Interviewer: The target is the toxin component of a bacterial toxin-antitoxin system.

Target sequence: MRLKILADESVDFRIVTNLMNEGFEVISVLKEYQGIQDREVLELAHRFEALLLTEDKDFGEWVFAHKFRQTSVIFLRYYASEIEHIRRSVIKVLREHNVSLYGKFVVVTVKKIRIREIL

Starting minibinder: MSYEEAKKEVVRRIFAKYGVTGVDVVSVEEIESPSKMVIIFVRSGNKNGAVLIKKSYLEKLLKEVSQ

Designer: All structures and binding changes here are computed predictions, not laboratory measurements.

Interviewer: If K47→N and Y57→H were the binder's only changes, would binding stay the same?

Designer: No, it's predicted to decrease. Originally, K47 in the binder's third strand hydrogen-bonds to target N21, and Y57 in its second helix rests against target Q34. The variant has no reliable pose, and neither mutation can be blamed alone.

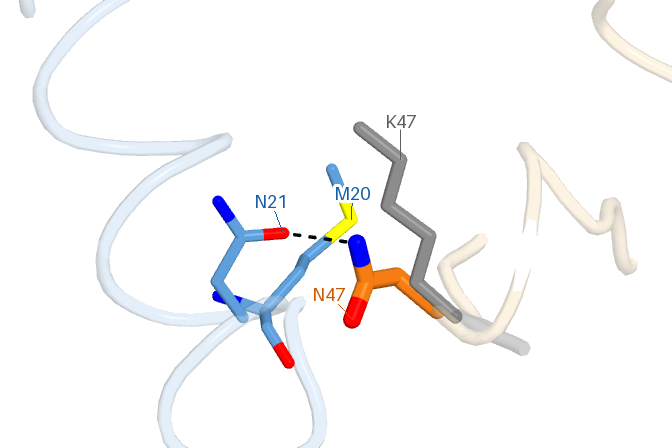
K47→N near target M20 and N21, with the old side chain gray, the new one orange and target residues blue. Only one of the repeated predictions is pictured each time, with dashes for its possible hydrogen bonds; the description keeps to bonds found in a majority of the models.

Interviewer: What are P34→D and A50→I likely to do?

Designer: Likely diminish binding. Binder loop residue P34 touches target E40 and L44, while strand residue A50 pairs its backbone with target V26 and S28. Aspartate might repel E40, or isoleucine crowd the pairing, but the new placement is uncertain.

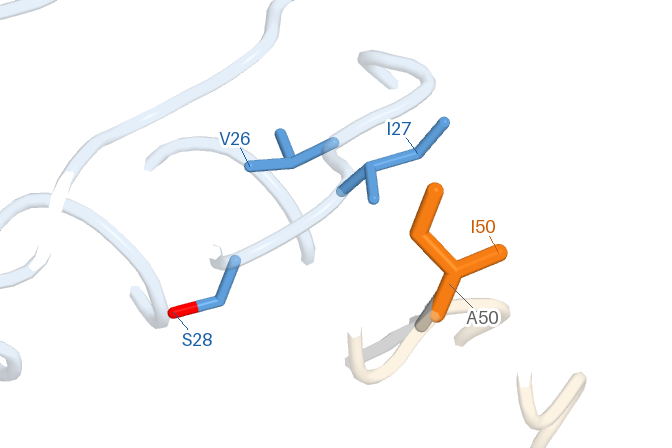
A50→I, overlaid on the earlier pose, near target V26, I27 and S28.

Interviewer: Would L52→M help or hurt?

Designer: Hurt, the prediction says. In the binder's third strand, L52 makes backbone hydrogen bonds to target S28 and L30 and nestles against V29, L44 and F48. Methionine gives no dependable pose, suggesting that leucine's shape matters as well as its hydrophobicity.

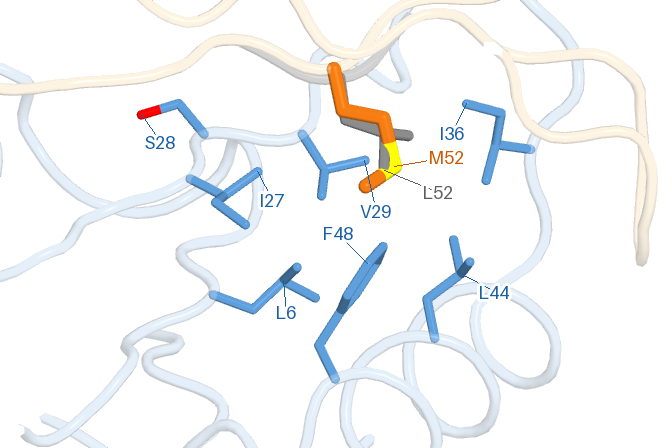
L52→M among target I27, V29, L44 and F48.

Interviewer: With P34→K and M37→K, would binding stay the same?

Designer: No, it's expected to fall, and the pose becomes uncertain. Binder P34 and second-strand M37 both cover target E40 and L44, with M37 also reaching I36. Lysines may suit that partly oily surface poorly, despite the nearby acid.

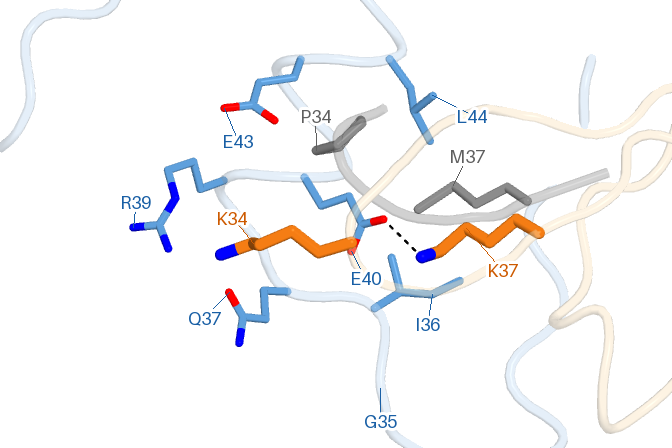
P34→K and M37→K near target I36, E40 and L44.

Interviewer: What's K17→F likely to do?

Designer: Likely nothing much. K17, in the binder's first helix, only grazes target Y33, and phenylalanine finds no lasting contact. The starting design remains the baseline.

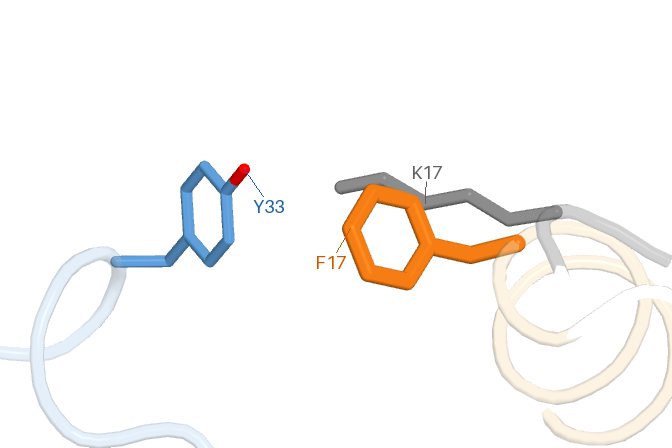
K17→F near target Y33.

Interviewer: Would K47→M help or hurt?

Designer: Help greatly, in the prediction. Lysine's hydrogen bond to target N21 gives way to methionine lying against T17, M20 and N21. An uncharged, flexible chain probably suits this helix face better. Binder K54 also gains a salt bridge to target E40. This becomes the baseline.

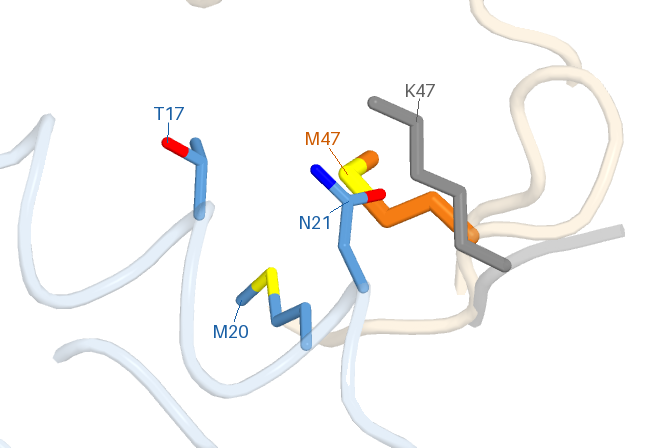
K47→M beside target T17, M20 and N21.

Interviewer: If V51→I and Y57→G were the only differences from that baseline, would binding stay the same?

Designer: No, it's predicted to increase, so both carry forward. Binder strand position 51 keeps touching target L30, now with a larger side chain. Glycine gives up tyrosine's contact with target Q34 and just brushes Y33, which binder L61 now meets. Removing bulk may let the helix settle closer, though the credit can't be divided.

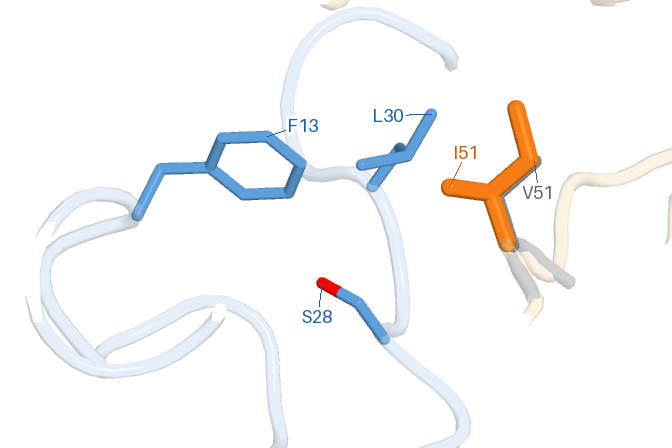
V51→I near target F13, S28 and L30.

Interviewer: What's G57→R likely to do?

Designer: Likely diminish binding sharply. Glycine scarcely meets target Y33, and arginine leaves no trustworthy pose. Perhaps a long, charged chain fits badly beside that target loop.

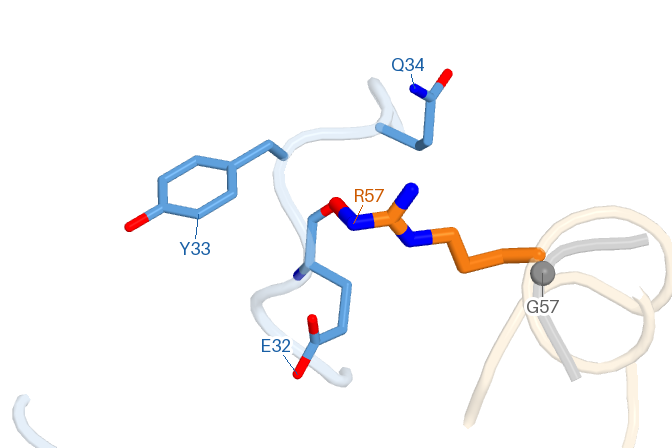
G57→R near target E32, Y33 and Q34.

Interviewer: Would S27→D help or hurt?

Designer: Hurt, as modelled. Neither residue at this position in the binder's first strand keeps contact with the target, so the contacts don't explain it.

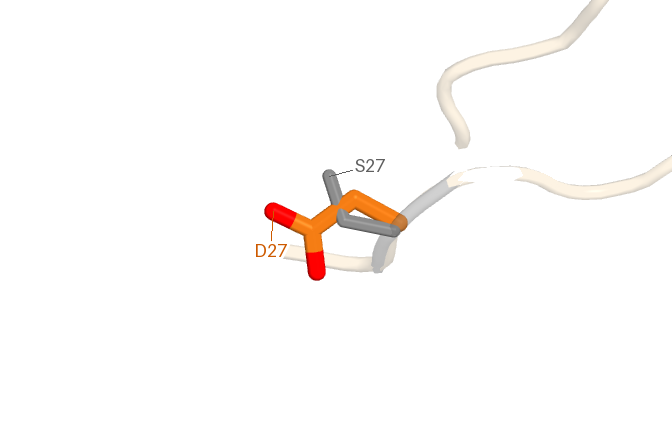
S27→D, with no target residue close enough to draw.

Interviewer: With L52→I and G57→R, would binding stay the same?

Designer: No, it's predicted to drop steeply. Baseline L52 sits against target I27, L44 and F48, and G57 skims Y33, but this variant can't be placed reliably. Arginine alone already does comparable predicted damage, so isoleucine's effect is unclear.

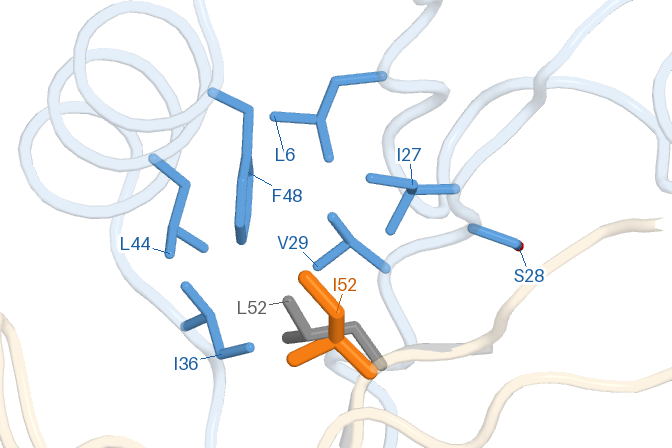
L52→I among target I27, V29, L44 and F48.

Interviewer: What are S27→K and L61→F likely to do?

Designer: Likely enhance binding, and this becomes the baseline. Binder position 27 still has no steady partner. Position 61, in the second helix, stays against target Y33, where an aromatic ring may fit better. The binder's first helix also gains contacts: I14 with target E32, F15 with M20 and Y18 with R14. Either mutation could be responsible.

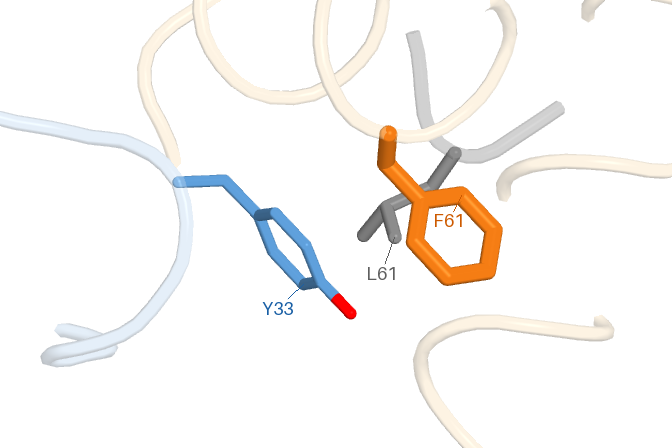
L61→F beside target Y33.

Interviewer: Would G57→R help or hurt on this baseline?

Designer: Hurt badly, by prediction. Unlike glycine, arginine leans fully on target Y33 and hydrogen-bonds to the backbone of E32. But the first helix loses those recently gained contacts, suggesting that accommodating arginine costs the binder its fit elsewhere.

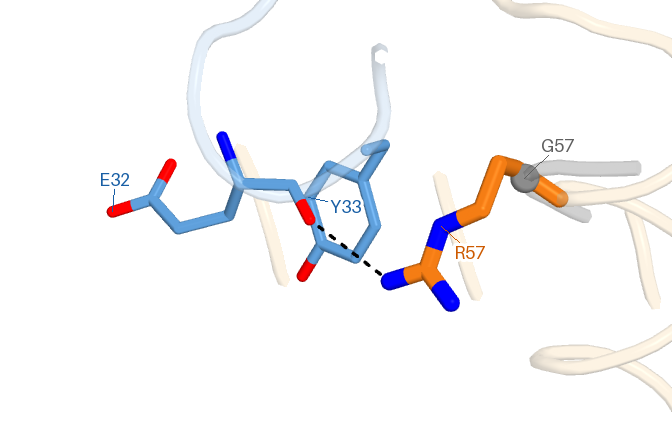
G57→R beside target E32 and Y33.

Interviewer: If V20→L accompanied G57→R, would binding match the baseline?

Designer: No, it's expected to be far weaker. In a binder loop, leucine reaches target T17 where valine had no steady contact, and arginine again meets target Y33. Yet binder I14 loses target F13 and E32, and binder F15 loses T17. The leucine doesn't rescue the arginine.

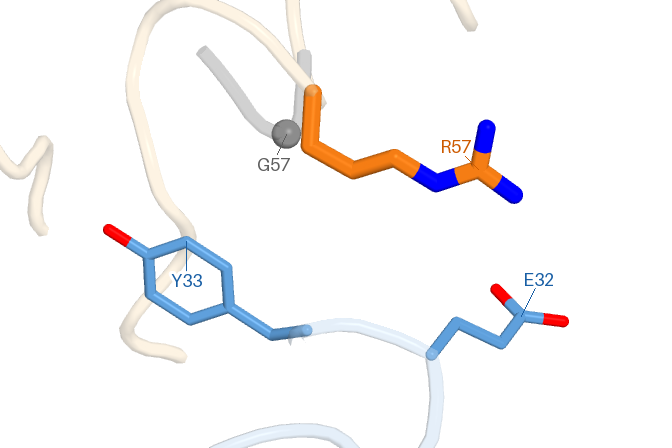
G57→R near target E32 and Y33.

Interviewer: What are I39→A and L52→I likely to do?

Designer: Likely diminish binding a great deal. Both binder strand residues normally press on target F48. Alanine hardly reaches it, and isoleucine keeps the strand pairing but loses F48 and a backbone hydrogen bond to target Q34. Uncovering that ring is a plausible cause, though the mutations aren't separated.

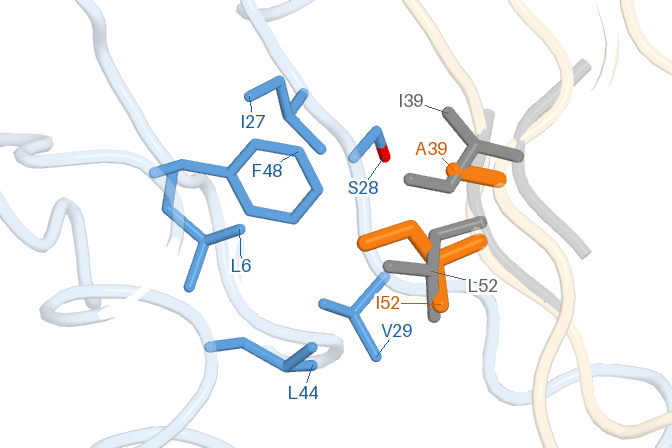
I39→A and L52→I near target I27, L44 and F48.

Interviewer: Would I53→V help or hurt?

Designer: Hurt, the prediction says. From the binder's third strand, I53 spans target L30, Y33 and Q34. Valine, one carbon smaller, loses Y33, so that extra reach seems useful.

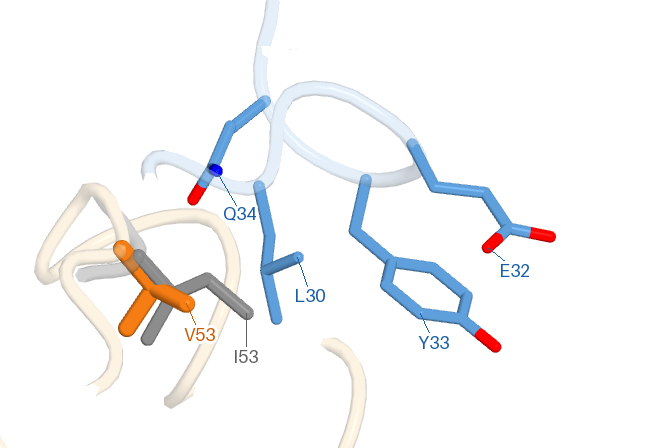
I53→V near target L30, Y33 and Q34.

Interviewer: If M47→K were the only difference, would binding stay the same?

Designer: No, it's predicted to fall sharply. Methionine touches target M20 and N21, whereas lysine keeps only N21, and the binder's first helix loses contacts too. The reversal supports methionine's contribution.

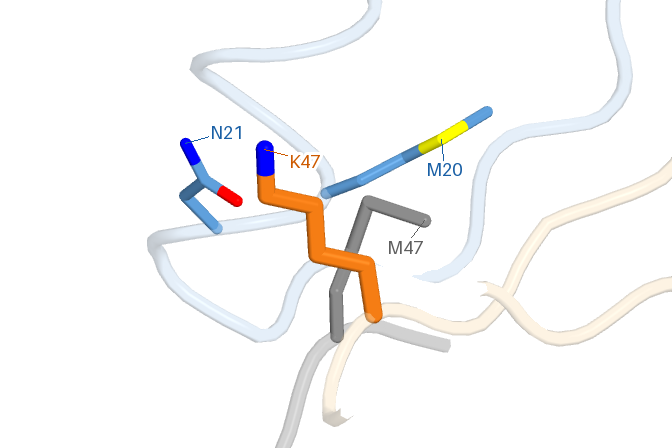
M47→K beside target M20 and N21.

Interviewer: Which design comes out best overall?

Designer: The one carrying S27→K, K47→M, V51→I, Y57→G and L61→F. It has a confidently modelled interface and is predicted to bind far better than the start.

Final sequence: MSYEEAKKEVVRRIFAKYGVTGVDVVKVEEIESPSKMVIIFVRSGNMNGAILIKKSGLEKFLKEVSQ

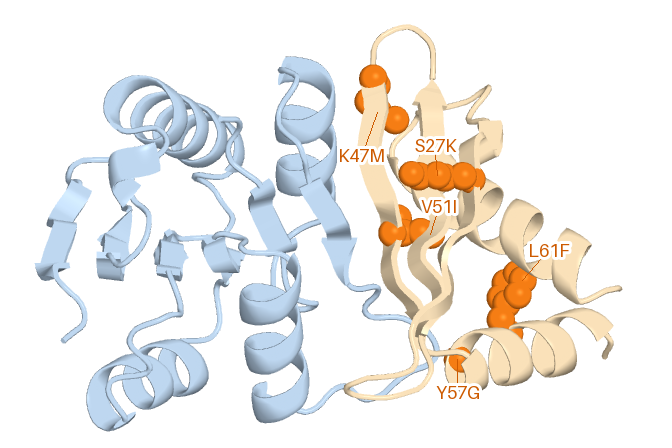
The final complex, with the target pale blue, the binder pale orange and side chains that differ from the start as orange spheres.

Interviewer: What does this target want from a binder?

Designer: The predictions favor a strand whose backbone, at binder A50 and L52, pairs with target V26, S28 and L30, surrounded by well-fitted hydrophobic side chains. Binder L52 and I39 cover target F48, P34 and M37 cover L44, and I53 and F61 meet Y33. Methionine at binder 47 suits target M20 and N21. Binder I14, F15 and Y18 gather around target F13, and binder K54 forms a salt bridge with target E40, although those positions aren't varied here.

The predictions favor keeping glycine at binder 57 alongside I51, and avoiding arginine at 57, lysine at 47, methionine at 52, valine at 53 and aspartate at 27. Variants that put charge at 34 or shrink 39 also fare worse, though each carries another mutation.